Biochemist: The target is L-2,4-diaminobutyric acid acetyltransferase from Gammaproteobacteria.

Target sequence: MFRHPTIQDAPKIWQLVKESGTLDLNSTYCYLILCKHFTDACLVADNNDEILAFVTGYRLPTAPHSLFIWQIAVSPQARGKGLALSMLKELLRRNADHKVTFLETTVSPSNTASRALFNSLARDLNTELVEIPGFDESLFPTGNHESEPFLRLGPFEAKNLQ

Starting minibinder: SRLRRRLLRQIDSNSDQLADIYGEEPAEMDERMREARAIAEDGSLSDDEARARVREKYDEVVDIAFERNNQ

A model of the two together, with the target as the first chain:
Amino acid sequence: MFRHPTIQDAPKIWQLVKESGTLDLNSTYCYLILCKHFTDACLVADNNDEILAFVTGYRLPTAPHSLFIWQIAVSPQARGKGLALSMLKELLRRNADHKVTFLETTVSPSNTASRALFNSLARDLNTELVEIPGFDESLFPTGNHESEPFLRLGPFEAKNLQ
Amino acid sequence: SRLRRRLLRQIDSNSDQLADIYGEEPAEMDERMREARAIAEDGSLSDDEARARVREKYDEVVDIAFERNNQ
Repeated sequence: MFRHPTIQDAPKIWQLVKESGTLDLNSTYCYLILCKHFTDACLVADNNDEILAFVTGYRLPTAPHSLFIWQIAVSPQARGKGLALSMLKELLRRNADHKVTFLETTVSPSNTASRALFNSLARDLNTELVEIPGFDESLFPTGNHESEPFLRLGPFEAKNLQ
Repeated sequence: SRLRRRLLRQIDSNSDQLADIYGEEPAEMDERMREARAIAEDGSLSDDEARARVREKYDEVVDIAFERNNQ
């Protein structure tokens, strides 16, 4: 079920983001780059050639023990199964041999579900979640984008995840 | 209003995603989201007041997530 993506998955991930109605839709090219060069930090939930869910991200180049989570989404047909939390845990298990001990992300203030998700992950990792200043609203030229505070989880040892 | 329609779409999206995270939306979180919808639909509130009070419900959902993990 869970696997790292290939470039063939990028159009399907793009489609899931578009259909979410809530995530920022990046170019298909962005998803191709993530799937090609950052696949170890990404995961998809595959069921009979359907992508039910995905997480995209990368290990920070300047702090390679930190994994940055860019986007995560679950198809409406697969909701109610805890896939988002399960995928994050599996991704962290798969990155334990890279000594990933911190996870970072950004979550807008109005996205209470994602904030709940990362709080639940912090509890499962038995670690703290800290919110720190992130991308201010002024950095978004269209002027209609909320700020993106950073959430940072860690330190943790993913080998202890159930 | 346009703001109220945006708030309602955002609330619905959050409710759908909360149900995904927990297998079904926990009763206390569902109640907070119903309260947020009532606030967004309350024509007696200014748009700024509705936005602020909906945000308070979002913060309560996060608090519930912490309490749930302590059980």

Structural biologist: Every structure and binding outcome here is a computer prediction, with nothing measured.

Biochemist: The first trial puts Y58F+F66I into the binder. What happens?

Structural biologist: It scores about level with the starting design, which remains the incumbent. In helix 3, F58 rests against target S110 and T112 as the tyrosine does, though its backbone hydrogen bond to T112 is gone. Either residue at binder position 66 only grazes target N119. The tyrosine hydroxyl seems dispensable.

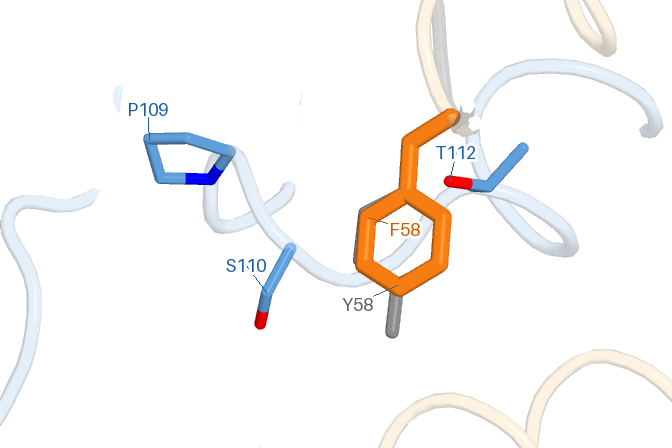
Y58F beside target P109, S110 and T112, with the old side chain gray, the new one orange and target residues blue. The close-ups each come from a single predicted structure, whose polar contacts are dashed; the discussion ignores those that don't recur across predictions.

Biochemist: What about N14Y+F66Y?

Structural biologist: The calculation disfavors it. In helix 1, binder N14 hydrogen-bonds to the backbone of target S110, T112 and A113. A bulky ring probably cannot reproduce that small amide's fit, but the variant has no reliable pose, and F66Y may contribute.

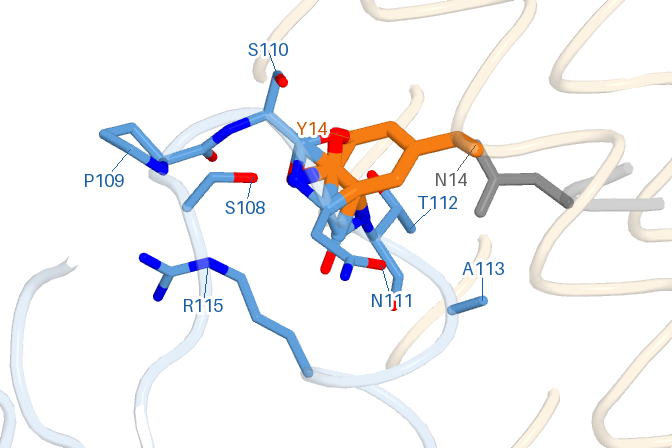
N14Y near target S110, T112 and A113.

Biochemist: And S13K+A19V?

Structural biologist: It is predicted to bind worse. In the incumbent's helix 1, S13 brushes target T22 and A19 brushes target G80. Larger side chains might crowd those loops, but such faint contacts explain little, and the variant's placement is uncertain.

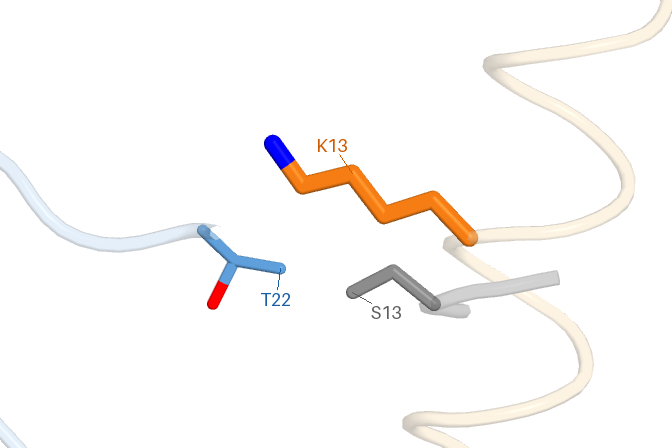
S13K beside target T22.

Biochemist: How does L18V+D59L fare?

Structural biologist: It scores far below the incumbent. Binder L18 lies against target A113, while D59 in helix 3 forms a salt bridge with target R115. Valine has less reach, and leucine has no charge to pair with arginine. Either could hurt, though the new contacts are unresolved.

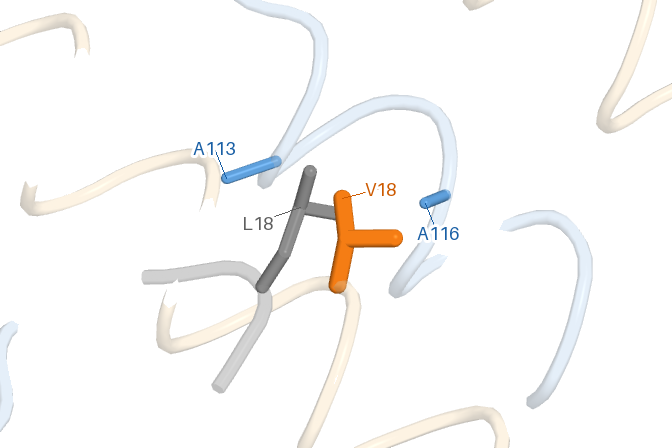
L18V near target A113 and A116.

Biochemist: What does R55K do alone?

Structural biologist: The modelled interaction gets weaker. R55, in the binder's helix 3, leans on target P109, whereas the lysine variant finds no dependable pose. Both are positive, so I infer that the side chain's shape or hydrogen-bonding groups matter here.

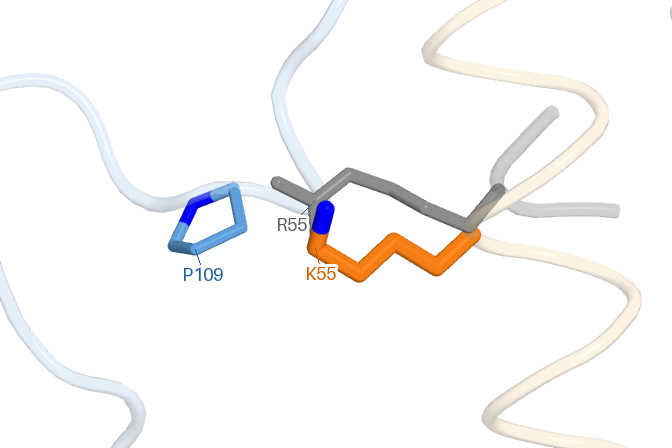
R55K beside target P109.

Biochemist: What comes of I21M+N70T?

Structural biologist: It is far inferior by the score. Binder I21 makes hydrophobic contact with target A113 and L117, while N70 hardly reaches target R123. Flexible methionine may fit that patch less snugly than branched isoleucine, but the swaps are not separated and no clear complex emerges.

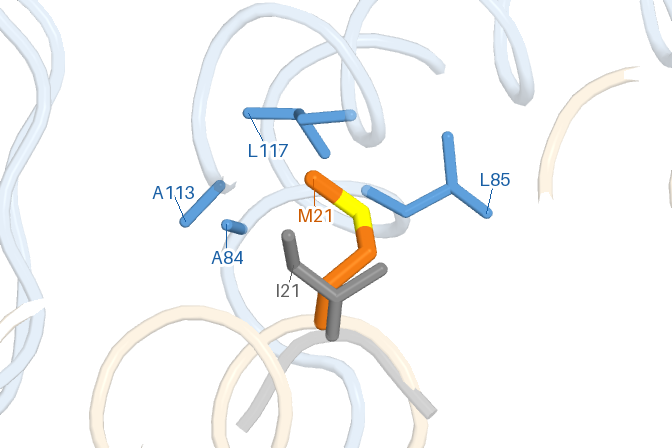
I21M laid onto the incumbent's pose, near target A113 and L117.

Biochemist: And V61P?

Structural biologist: The calculation strongly disfavors it. Binder V61 only skims target T112, so there is little contact to lose. Proline lacks the backbone NH a helix needs and probably distorts helix 3, which would fit the absence of a convincing pose.

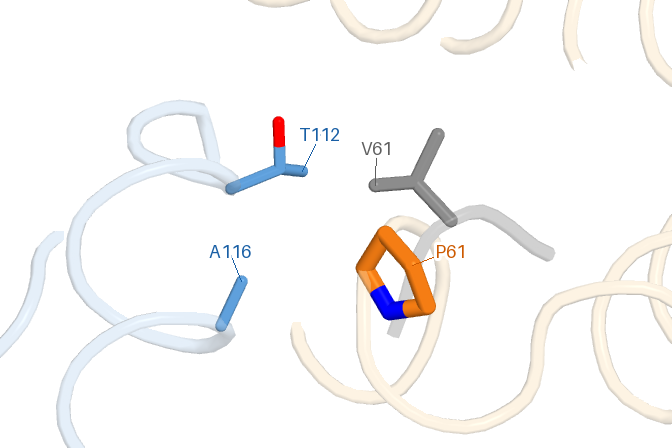
V61P near target T112 and A116.

Biochemist: How about L18M+I21V?

Structural biologist: It is predicted to bind much worse. Binder L18 and I21 both cover target A113, with I21 also reaching L117. The replacements cannot be placed reliably, but both are hydrophobic, suggesting that this patch needs a particular shape as well.

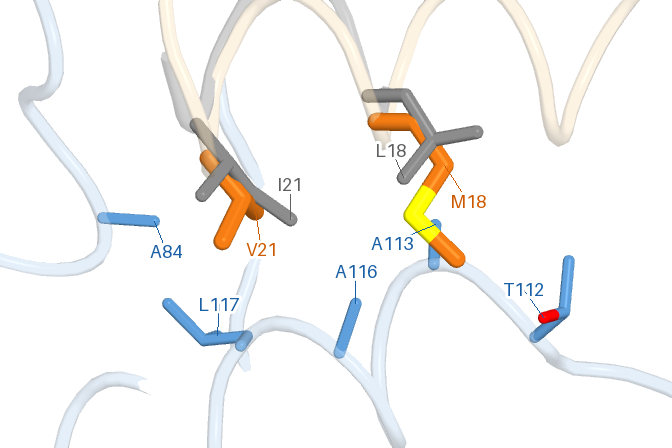
L18M+I21V superimposed on the incumbent's pose, near target A113, A116 and L117.

Biochemist: What does Y22Q+A65I give?

Structural biologist: A much weaker modelled interaction. Binder Y22 in helix 1 hydrogen-bonds to target S120, and A65 in helix 3 touches target A116. Glutamine may fall short of the serine, but with two swaps and no trustworthy structure, I cannot assign the loss.

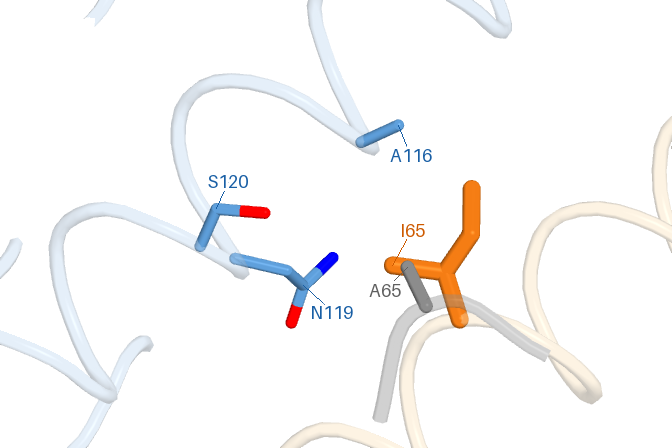
A65I near target A116, N119 and S120.

Biochemist: And V61P+N69Q?

Structural biologist: That scores far below the incumbent. Binder N69 rests on target R123, and where the longer glutamine would sit is unclear. Proline alone already causes a large drop, so this says little about N69Q.

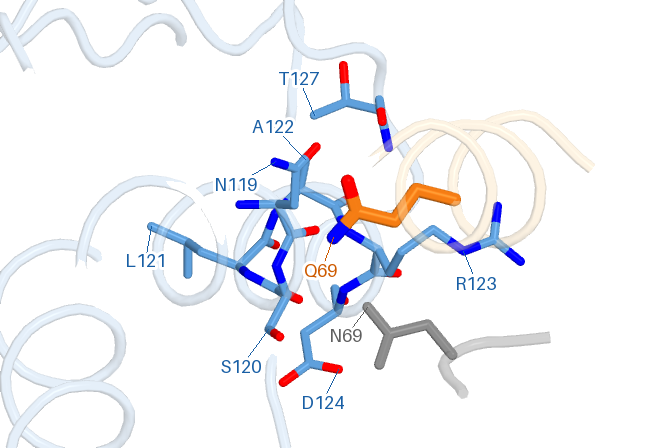
N69Q laid onto the incumbent's pose, near target N119, S120 and R123.

Biochemist: What about A19M?

Structural biologist: It is inferior by the score. Binder A19 sits at the edge of contact with target G80, and the methionine variant has no settled pose. Together with the trial containing A19V, this suggests a preference for a small residue beside that loop.

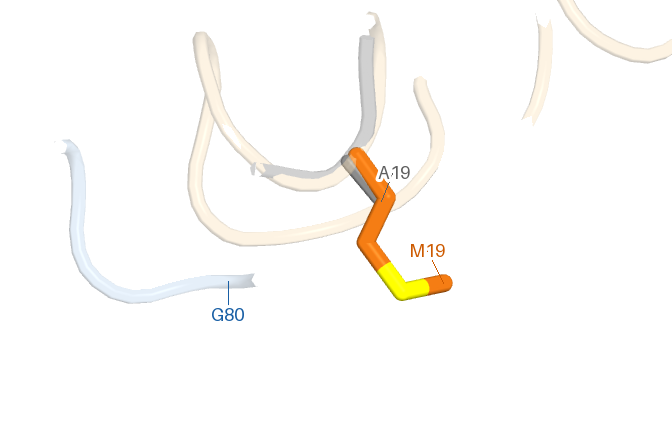
A19M beside target G80.

Biochemist: How does D20K do?

Structural biologist: Predicted binding is much worse. Binder D20 nestles against target V74 and R79 and hydrogen-bonds to the backbone of G80 and G82. A short carboxylate suits a loop offering backbone NH groups and an arginine. Lysine's length and positive charge probably conflict with that setting, although its position is uncertain.

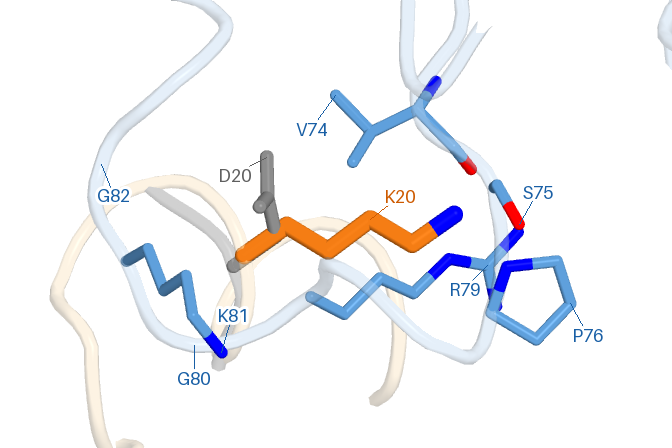
D20K overlaid on the incumbent's pose, near target V74, R79, G80 and G82.

Biochemist: And Y22M+F66L?

Structural biologist: It is heavily disfavored by the calculation, with no credible pose. Methionine cannot replace the hydroxyl linking binder Y22 to target S120, while F66 scarcely meets target N119. Both trials removing Y22 lose heavily, which points to the tyrosine without isolating it.

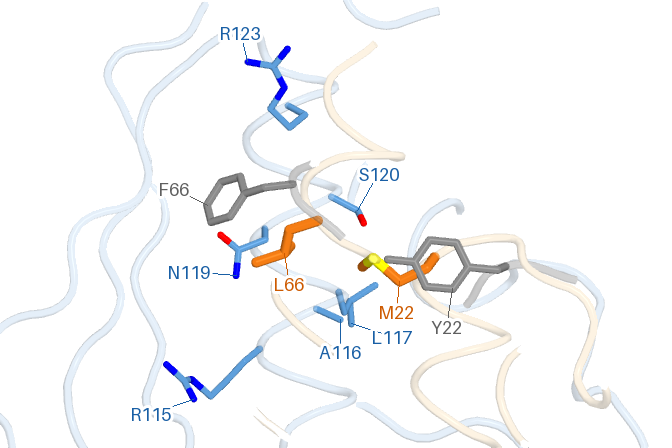
Y22M+F66L laid onto the incumbent's pose, near target A116, N119 and S120.

Biochemist: What happens with Q17L+R55W?

Structural biologist: It scores below the incumbent. Binder Q17 contacts target A113, and R55 contacts target P109. Both swaps put hydrophobic groups near a stretch rich in hydrogen-bond partners, possibly a poor match, but no firm geometry shows which matters.

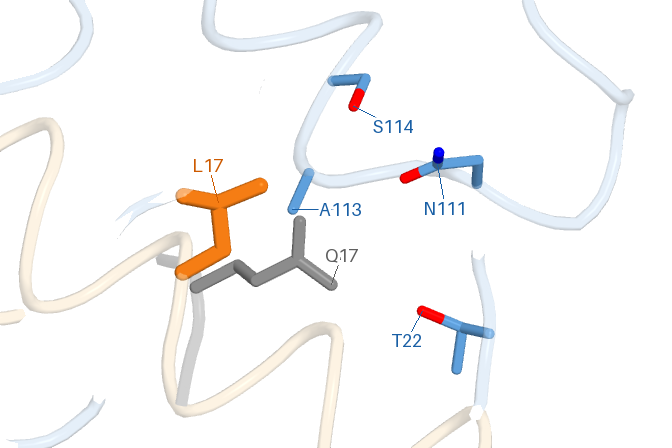
Q17L near target T22, N111, A113 and S114.

Biochemist: How about E31A+R55Q?

Structural biologist: The calculation favors it, and both swaps enter the incumbent. Binder Q55 keeps the contact with target P109 and adds a hydrogen bond to its backbone, a natural role for an amide. Position 31, in the binder's helix 2, has no consistent target contact before or after. The new bond is a plausible cause, though alanine could help by stabilizing its helix.

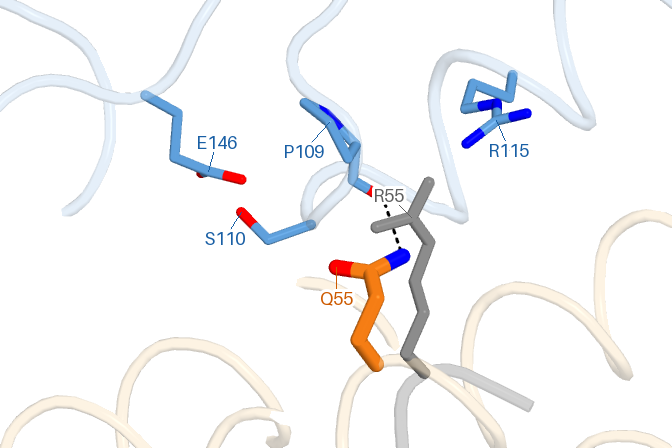
R55Q near target P109, S110, R115 and E146.

Biochemist: And N14A+Q17R?

Structural biologist: The modelled interaction gets far weaker. Alanine removes the amide that ties binder N14 to the backbone of target S110, T112 and A113. Arginine also adds bulk and charge where Q17 meets target A113. Either could explain why the variant has no well-defined placement.

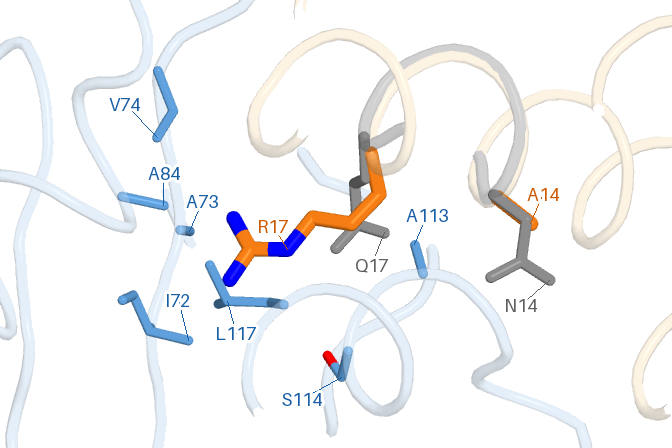
N14A+Q17R superimposed on the incumbent's pose, near target A113, S114 and L117.

Biochemist: What does Y58H+N69A do?

Structural biologist: It is superior by the score, so both swaps carry forward. Binder H58 keeps a ring against target S110 and T112, without the old backbone hydrogen bond. A69 touches target N119, where N69 touched R123. Elsewhere, binder N14 gains a hydrogen bond to target T112, while Y22 and V62 gain contacts with target A116 and T112, respectively. Smaller side chains may let the helices settle closer, but neither swap can take sole credit.

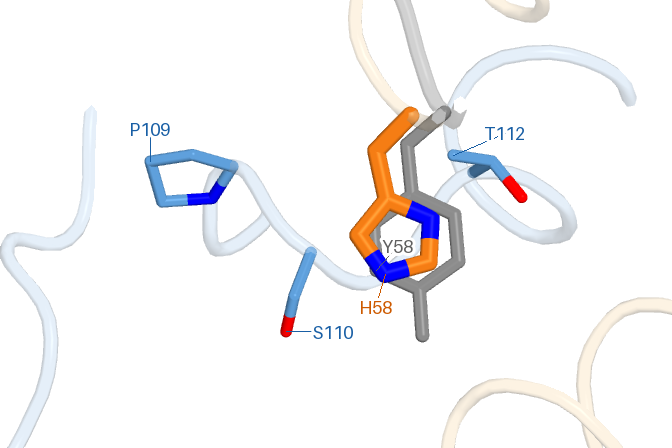
Y58H beside target P109, S110 and T112.

Biochemist: What about N14D+L18M?

Structural biologist: It is predicted to bind far worse, and its pose is unresolved. Aspartate matches binder N14 in size but brings a charge and cannot donate hydrogen bonds, which may upset the network around target T112. L18M, facing target A113, also appears in an earlier large loss, so either may be responsible.

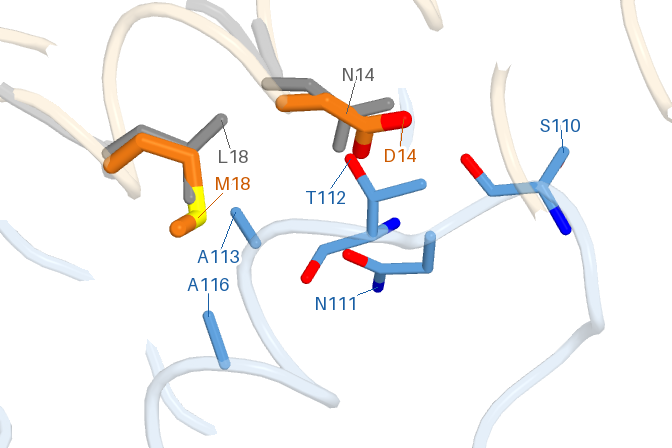
N14D+L18M laid onto the incumbent's pose, near target S110, T112 and A113.

Biochemist: And A65I alone?

Structural biologist: It scores above the incumbent and is kept. Binder A65 contacts only target A116, whereas I65 spans T112, A116 and N119. The larger hydrophobic side chain probably fills space along the target helix, outweighing the lost packing of binder N14 on target A113 and binder V62 on target T112. This suggests Y22Q drives the loss in Y22Q+A65I, although the background differs.

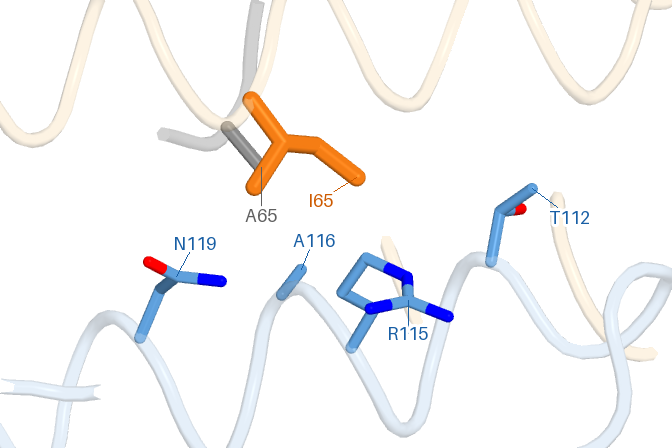
A65I near target T112, R115, A116 and N119.

Biochemist: Which design is best overall?

Structural biologist: The one carrying E31A+R55Q+Y58H+A65I+N69A. It scores far above the start and has a confidently predicted interface.

Final sequence: SRLRRRLLRQIDSNSDQLADIYGEEPAEMDARMREARAIAEDGSLSDDEARARVQEKHDEVVDIIFERANQ

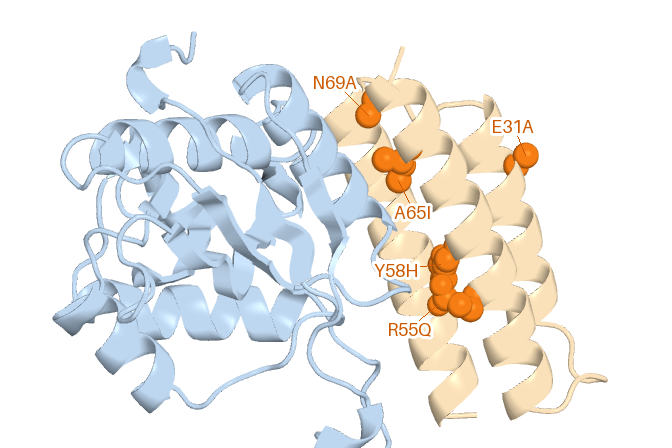
The final complex, with the target pale blue, the binder pale orange and side chains that differ from the start as orange spheres.

Biochemist: What does this target want from a binder?

Structural biologist: The predictions favor polar side chains against its loops and closely fitted hydrophobic ones along its helix. On binder helix 1, that means the N14 amide bonding to the target backbone at S110, T112 and A113, acidic D16 pairing with target R79, and D20 bonding to the target backbone from G80 to G82. Binder L18 and I21 cover the patch around target A113. Binder Y22 also appears preferred, although in the final complex its contact is with target A116 rather than S120.

On helix 3, the favored design has an amide at 55 for target P109, a ring at 58 against target S110 and T112, isoleucine at 65 over target A116, and alanine at 69 beside target N119. Only the gain from A65I is isolated.

The predictions argue against proline at binder position 61, lysine at 20 or 55, and bulk at 19. Paired swaps also caution against replacing N14, L18, I21, Y22 or D59, and at 14, 18 and 21 that includes close chemical relatives.